# Fitting a minibinder to a cyclophilin-like domain

A tyrosine on a helix of the target lies against the long arginine and lysine side chains of the starting binder. The target is a cyclophilin-like domain-containing protein from Eubacteriales, and the binder is an 83-residue miniprotein. Every structure and outcome here is computed, and none rests on a binding measurement.

Target: MGTKIQLHFGDTVISATLNDSTAAKEFLKRLPCTIHASRYDFDICGVLEKPLPRIKEEMVTGWHNGDISFDGTYFTIIFGHEEESASYGQYANLGAVDCPMSQMEELHGSYDILIELA

Starting binder: MGNFNIPIVLLPDDVYRIAEVVERDGEPKVRAEYYRETEDGELVQLPIVVEEKPPSLTQEGVDQAHRLAFREGKKLLVKLEQQ

A model of the two together, with the target as the first chain:
């Protein structure tokens, strides 16, 4: 159904599944890639210098925990506060990580995330 | 006030977010302002300003403040659009 990818946070490898949105298809064409990102309260977020395409009909209000999302210049994996997420407006949803949120919670500091097809 | 790289952020509906480091009462702040581009190509400032104190005057600290201000700014944009 979706496309399986792997994200390498140093020695930690986290599996994810990209959906078939326009943004996800464009992101897939860029793999393998490296994104410099840092841990915040409830997401891992970094700048994606070449923005992903924004398709109005594909934008999603908020997120579910584990979603891989893009807005503005920020690539973000958001793993908390989904019940309040609508207050943050819309994102291009690329897919989601396949791991439990407890594994995302263990990531701290900054990473050069290598992202590749699984 | 140092030379920091703060990218302009393009958002839906022709909204541009522009930020810089400013000094407020002797303290550094990352100040983000929001604009909408009109059909004539002019930028009209929206009533949204967010300031965050960087934890340090380094590129890393400024980046942190910038990203925190972005998340808060998204909430303010949602409130503005609910007018």
């Amino acid at each position: 159904m979706g496309t399986k990818i792997q994200l390498h946070f140093g020695d930690t490898v986290i599996s994810a599944t990209l959906n078939d949105s326009t943004a996800a298809k464009e992101f897939l064409k860029r793999l393998p890639c490296t994104i410099h990102a840092s841990r915040y309260d409830f997401d891992i977020c970094g700048v994606l210098e070449k923005p992903l395409p924004r398709i109005k009909e594909e934008m999603v209000t908020g997120w579910h925990n584990g979603d891989i999302s893009f807005d503005g210049t920020y690539f973000t994996i958001i793993f908390g506060h989904e019940e309040e997420s609508a207050s943050y407006g819309q994102y291009a949803n690329l897919g989601a990580v396949d791991c439990p949120m407890s594994q995302m919670e263990e990531l701290h500091g900054s990473y050069d995330i290598l992202i590749e097809l699984a | 006030m140092g030379n920091f790289n703060i990218p302009i952020v393009l958002l839906p509906d022709d909204v541009y977010r522009i930020a810089e480091v400013v000094e407020r009462d002797g303290e550094p702040k990352v100040r983000a302002e929001y604009y909408r581009e009109t059909e004539d190509g002019e930028l009209v400032q929206l009533p949204i300003v967010v300031e965050e104190k960087p934890p340090s005057l380094t590129q890393e600290g400024v980046d942190q403040a910038h990203r925190l201000a972005f998340r808060e700014g998204k909430k303010l944009l949602v409130k503005l659009e609910q007018q």

That tyrosine is the target's Y88. The binder meets it, along with target Y40, F42, D71 and Y74, using its first helix, while its first strand lies beside target G72, T73 and R54. All replacements are in the binder, and each mutant is built on and compared with the best design so far.

## 1. F70→L

Can leucine stand in for this phenylalanine on the binder's helix?

Prediction: the mutant ranks far lower. F70 rests against target D71 and Y74, whereas the leucine version cannot be placed on the target with confidence. Leucine is also hydrophobic, so the site probably needs the size or flat face of the ring.

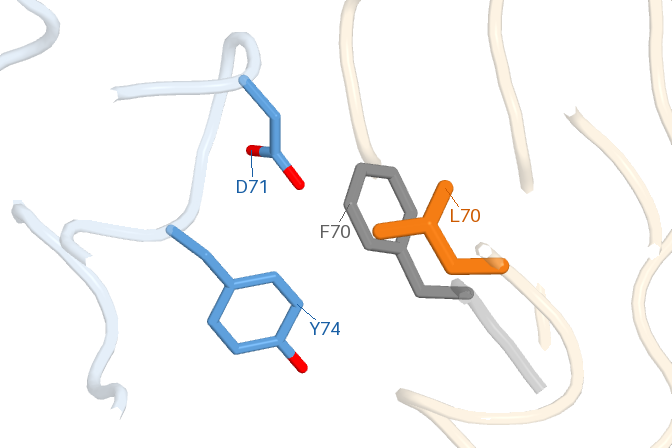
F70→L beside target D71 and Y74, with the old side chain in gray, the new one in orange and target residues in blue. Each close-up shows one of several predicted models, with close polar atoms joined by dashes; only those that persist from model to model count as bonds in the text.

## 2. L11→H/R71→L/K75→L

What happens when the first strand takes a histidine and two basic helix residues become leucines?

Prediction: a large loss, with no reliable bound structure. Binder L11 only grazes target G72, but R71 lies against target F42 and Y88, and K75 also leans on Y88. Shortening the helix side chains may uncover those rings, though the three effects cannot be separated.

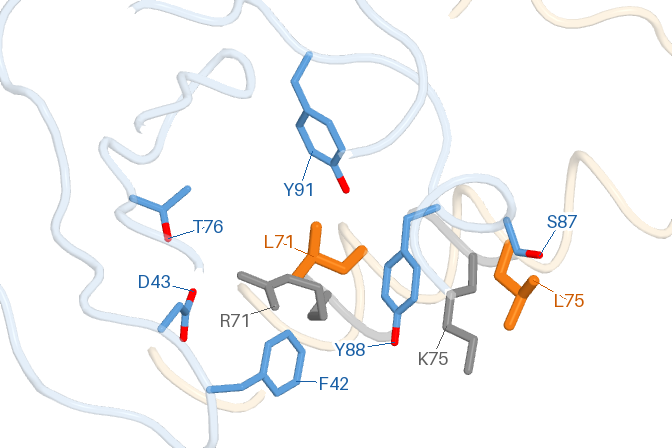
R71→L and K75→L with target residues including F42 and Y88.

## 3. R71→Y

Does a tyrosine suit a helix position that faces aromatic residues?

Prediction: this replacement is expected to reduce affinity. The tyrosine keeps arginine's contacts with target F42 and Y88, reaches target W63 and hydrogen-bonds to target D43. The longer contact list does not explain the loss. One possibility is that arginine's positive charge matters so close to the target's aspartates.

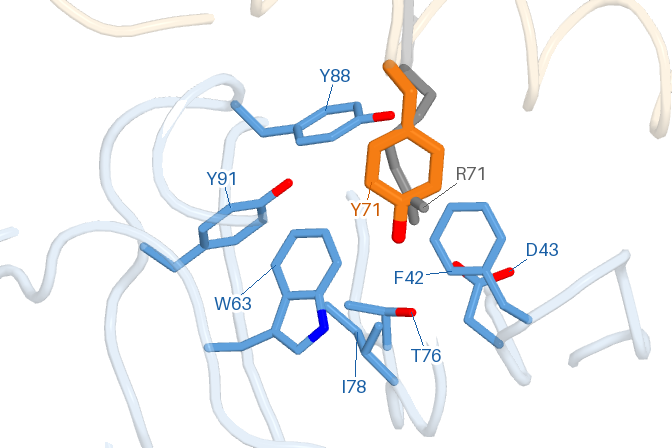
R71→Y among target residues including F42, D43, W63 and Y88.

## 4. L10→F/D63→P/R71→S

How does the binder respond to a larger strand residue, with proline and serine in its helix?

Prediction: it ranks much lower, and its position on the target becomes uncertain. Originally, L10 and D63 just brush target G72 and Y40, respectively. Serine is probably too short to span target F42 and Y88 as R71 does, and proline can disrupt a helix, but no single replacement can be blamed.

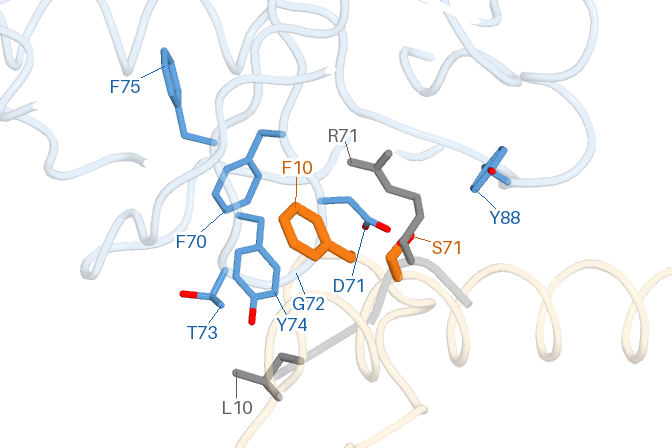
L10→F and R71→S laid onto the earlier design's pose, with target residues including G72, T73 and Y88.

## 5. F70→K

With target D71 next door, what does a positive charge do at binder position 70?

Prediction: affinity is expected to fall sharply. Lysine could in principle pair with the aspartate, yet no convincing complex emerges. Like leucine, it lacks the ring that F70 lays against target D71 and Y74, which suggests that shape matters here.

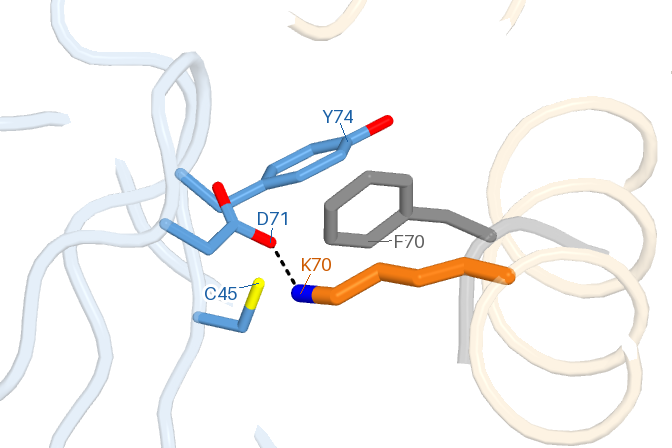
F70→K beside target C45, D71 and Y74.

## 6. R67→K/R71→G/V78→I

What follows when two helix arginines become lysine and glycine, and a valine grows to isoleucine?

Prediction: a large loss, leaving no trustworthy binding mode. Binder R67 normally lies against target Y40 and Y74, while V78 skims target S87, Y88 and G89. Glycine looks the most drastic change, since it removes the side chain covering target F42 and Y88 and tends to loosen helices, but its effect is not isolated.

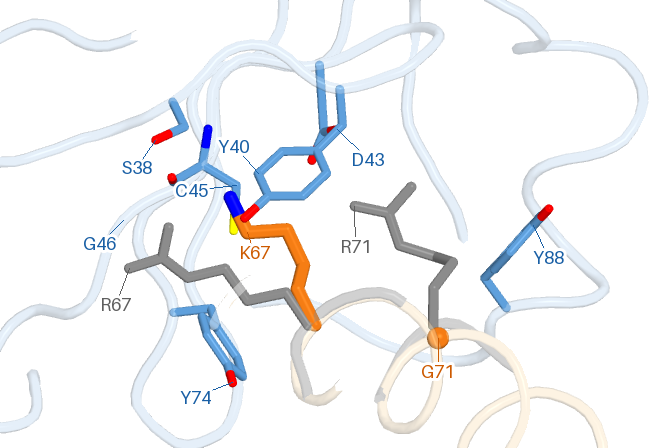
R67→K and R71→G laid onto the earlier design's pose, with target residues including Y40, D43, Y74 and Y88.

## 7. K74→V

Can a short, branched side chain take over from this helix lysine?

Prediction: the mutant ranks far lower and has no dependable bound arrangement. Binder K74 forms a salt bridge with target D71, hydrogen-bonds to the backbone of target Y88 and Q90, and lies against target Y88 and Y91. Valine has neither the reach nor the charged tip, which probably explains the result.

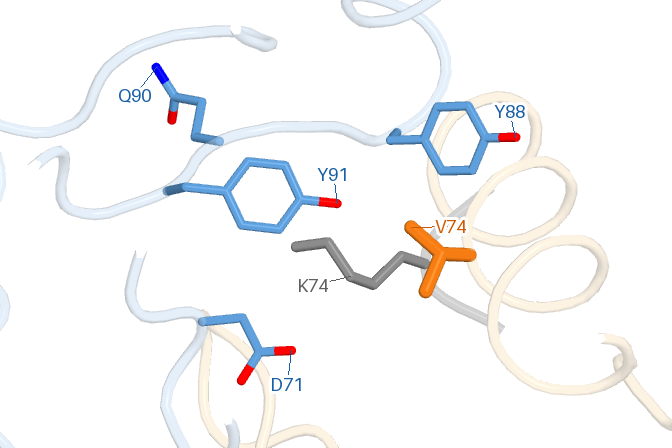
K74→V with target D71, Y88, Q90 and Y91.

## 8. K75→F

What if the next lysine along the helix becomes aromatic?

Prediction: a steep loss, with the binder's placement left in doubt. K75 rests on target Y88, and its single contact hardly accounts for so large an effect. A rigid ring may fit poorly where a flexible chain can lie along the tyrosine and keep its tip in water.

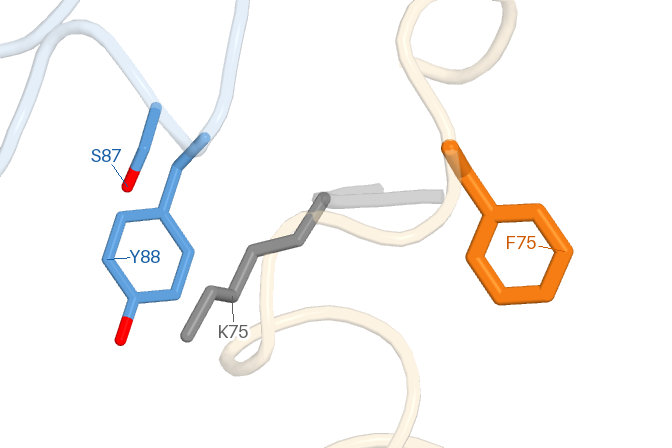
K75→F laid onto the earlier design's pose, beside target S87 and Y88.

## 9. P12→A

What does alanine do in place of the proline on the binder's first strand?

Prediction: it is expected to enhance affinity. P12 presses against target R54, which alanine only brushes, while binder F70 gains contact with target G72. Releasing proline's backbone constraint may let the binder settle more comfortably. P12→A is carried forward in the new best design so far.

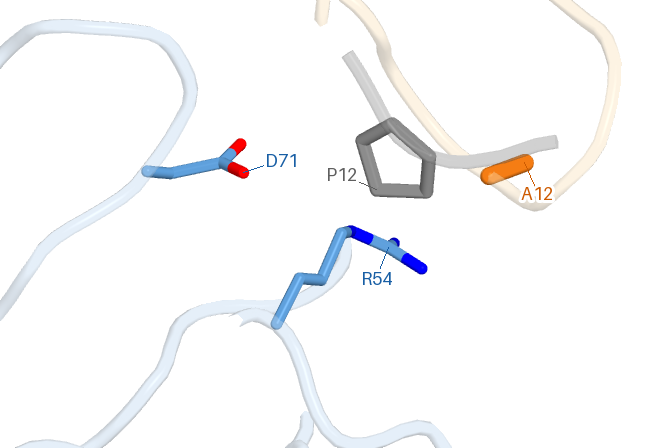
P12→A near target R54 and D71.

## 10. K74→M

Methionine is long and flexible like lysine, so how does it fare at binder position 74?

Prediction: a large loss, and no confidently modelled complex. Methionine could plausibly lie against target Y88 and Y91, but it cannot supply the salt bridge to target D71 or donate hydrogen bonds to the target's backbone. Together with the valine result, this points to lysine's charged amino group as the important feature.

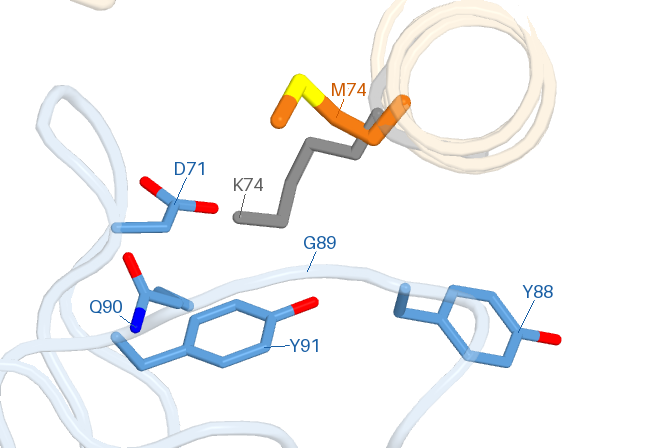
K74→M with target D71, Y88, G89, Q90 and Y91.

## 11. K29→Y

Does a tyrosine on the binder's third strand make a difference?

Prediction: the ranking is essentially unchanged. Neither residue makes lasting contact with the target. Elsewhere, binder D13 and V78 gain contact with target K56 and S87. Meanwhile, binder E60 loses a hydrogen bond to target H36, L68 leaves target Y40, and R71 loses a salt bridge to target D41 present in the best design so far. These shifts may offset one another, and K29 stays.

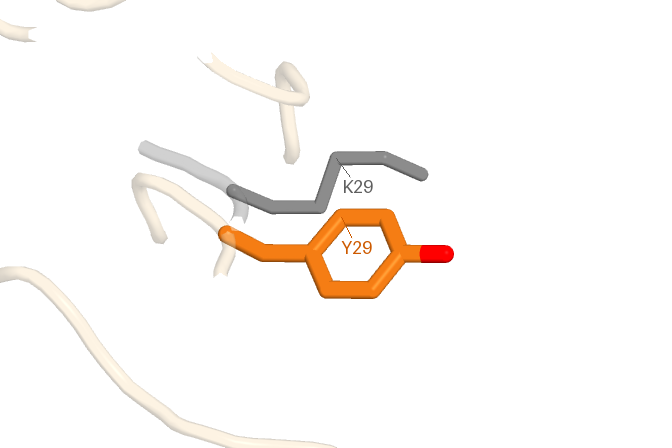
K29→Y, with no target residue close enough to be drawn.

## 12. D63→T

What comes of exchanging this helix aspartate for threonine?

Prediction: the mutant ranks lower. D63 grazes target Y40, whereas threonine grazes target V47 and Y74, and binder E60 loses its hydrogen bond to target S38. Such light contacts explain little, although the branched threonine may subtly disturb this part of the helix.

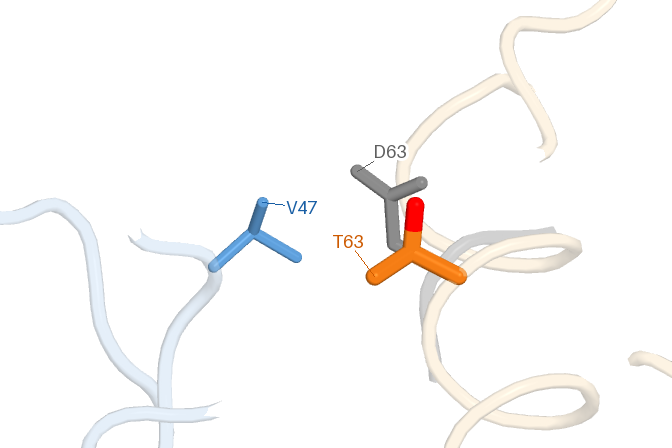
D63→T near target V47.

## 13. V9→L/E60→A/L68→K

How does a longer strand residue combine with the removal of one helix charge and the addition of another?

Prediction: the combination is expected to reduce affinity. Binder position 9 shifts from target G72 and T73 to T73 and Y74. Alanine gives up E60's hydrogen bonds to target H36, S38 and S110, and lysine gives up L68's contact with target Y40.

Binder Q64 gains a hydrogen bond to the backbone of target R39, but binder F70 leaves target G72, and the salt bridges from binder R71 to target D41 and binder K74 to target D71 disappear. The cost seems spread across the interface and cannot be assigned to one replacement.

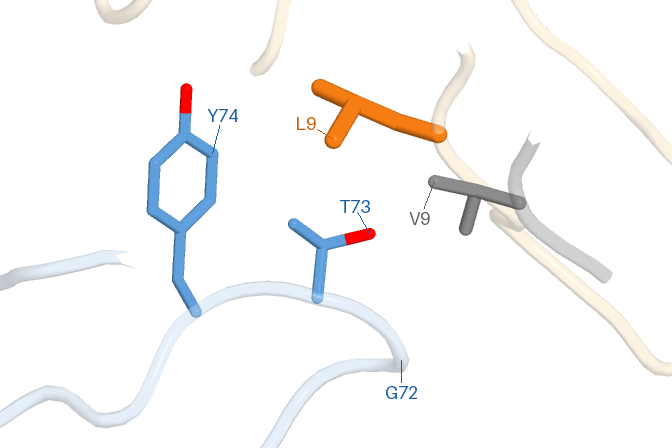
V9→L beside target G72, T73 and Y74.

## 14. R67→Y

What happens when tyrosine replaces the helix arginine lying against target Y40 and Y74?

Prediction: a large gain. In the best design so far, R67 also touches target C45 and forms a salt bridge with target D43. Tyrosine keeps the contacts with Y40, C45 and Y74, and both rests against D43 and hydrogen-bonds to it. Its ring probably fills this aromatic patch better while its hydroxyl satisfies the aspartate.

Binder Q64 now bonds to target S38 in place of E60, and binder V78 settles against target S87. R67→Y joins P12→A in the best design so far.

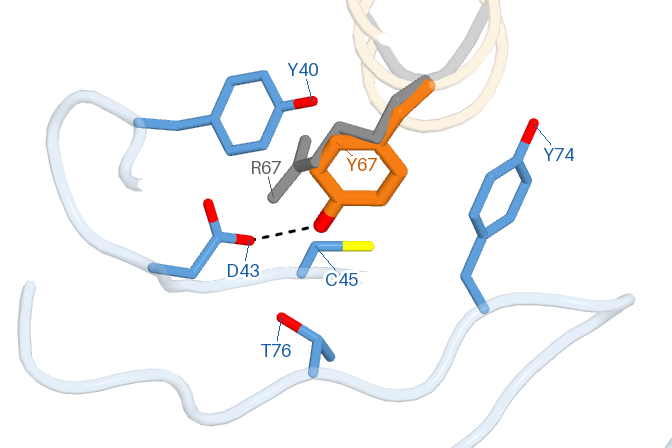
R67→Y among target Y40, D43, C45, Y74 and T76.

## 15. I6→L/Y34→A/H66→R

What is the effect of changing a loop, the third strand and the helix together?

Prediction: this mutant ranks higher. Binder positions 6 and 34 have no persistent target contact before or after, and position 66 only brushes target Y74 as either histidine or arginine. Binder D13 even loses a salt bridge to target K56. The contacts do not explain the gain, and no replacement earns individual credit. All three are carried forward.

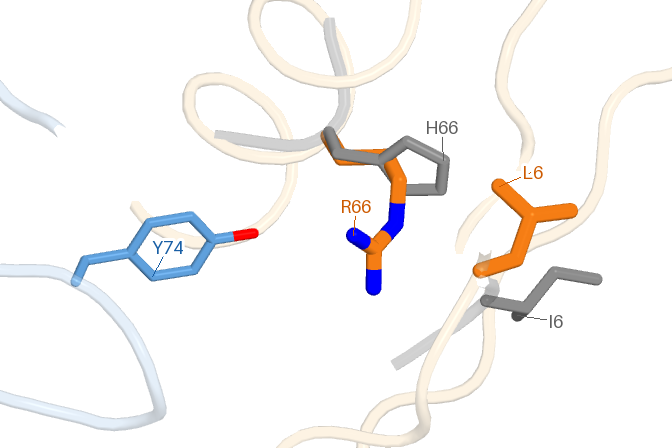
H66→R and I6→L, with target Y74.

## 16. R71→M/K74→V/K75→Y

Can uncharged side chains serve at the three basic helix positions around target Y88?

Prediction: a large loss, with no credible docked structure. By now, binder R71 forms salt bridges with target D41 and D43 while covering target F42 and Y88. Binder K74 still pairs with target D71, and K75 leans on Y88. The replacements remove all these positive charges. K74→V alone gave a large predicted loss earlier and may be enough to explain this one.

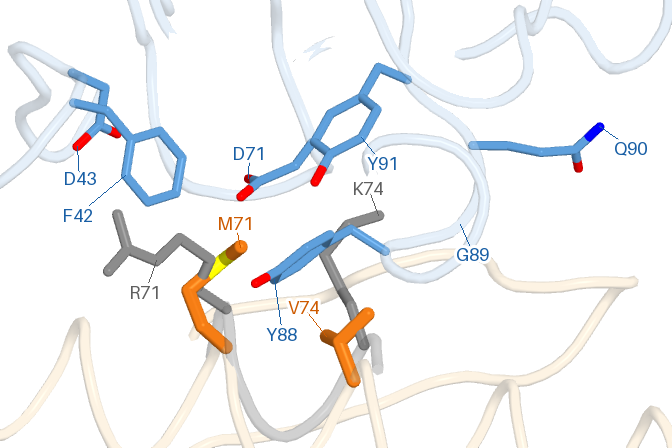
K74→V and R71→M with target residues including F42, D43, D71 and Y88.

## The overall best design

The overall best is mutant 15, carrying I6→L/P12→A/Y34→A/H66→R/R67→Y. It ranks far higher than the starting binder, and its interface is predicted with confidence.

Final binder: MGNFNLPIVLLADDVYRIAEVVERDGEPKVRAEAYRETEDGELVQLPIVVEEKPPSLTQEGVDQARYLAFREGKKLLVKLEQQ

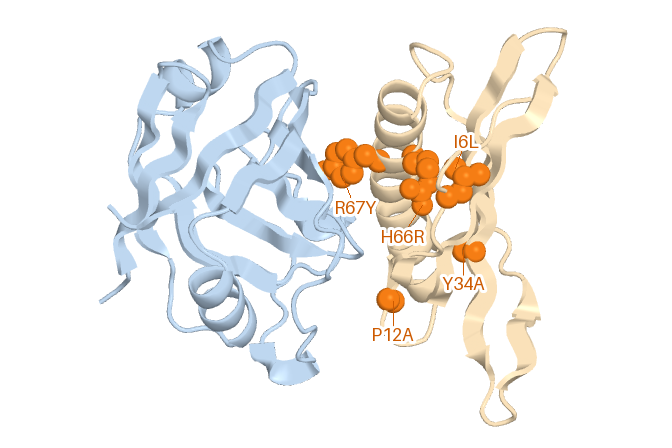
The final complex, with the target in pale blue, the binder in pale orange and side chains that differ from the start as orange spheres.

## What this target wants

The predictions favor a helix that combines aromatic rings with long, positively charged side chains. At binder position 67 they favor tyrosine, nestled among target Y40, C45 and Y74 and hydrogen-bonded to D43. At position 70 they favor phenylalanine against target D71, G72 and Y74. Binder R71 reaches target D41 and D43 while covering F42 and Y88, K74 ties target D71 to the backbone of Y88 and Q90, and K75 lies along Y88.

Around this core, binder E60 and Q64 supply hydrogen bonds to target H36, S110 and S38, while binder V9 and L68 provide nonpolar contact, although their individual contributions are untested. Alanine is favored over proline at binder position 12, and aspartate over threonine at 63.

The predictions argue against leucine or lysine at binder position 70, uncharged residues at 74, and the aromatic replacements tried at 71 and 75. An aromatic neighbor on the target is not sufficient reason to add a ring: arginine to tyrosine gives a large predicted gain at 67 and a predicted loss just one helical turn away.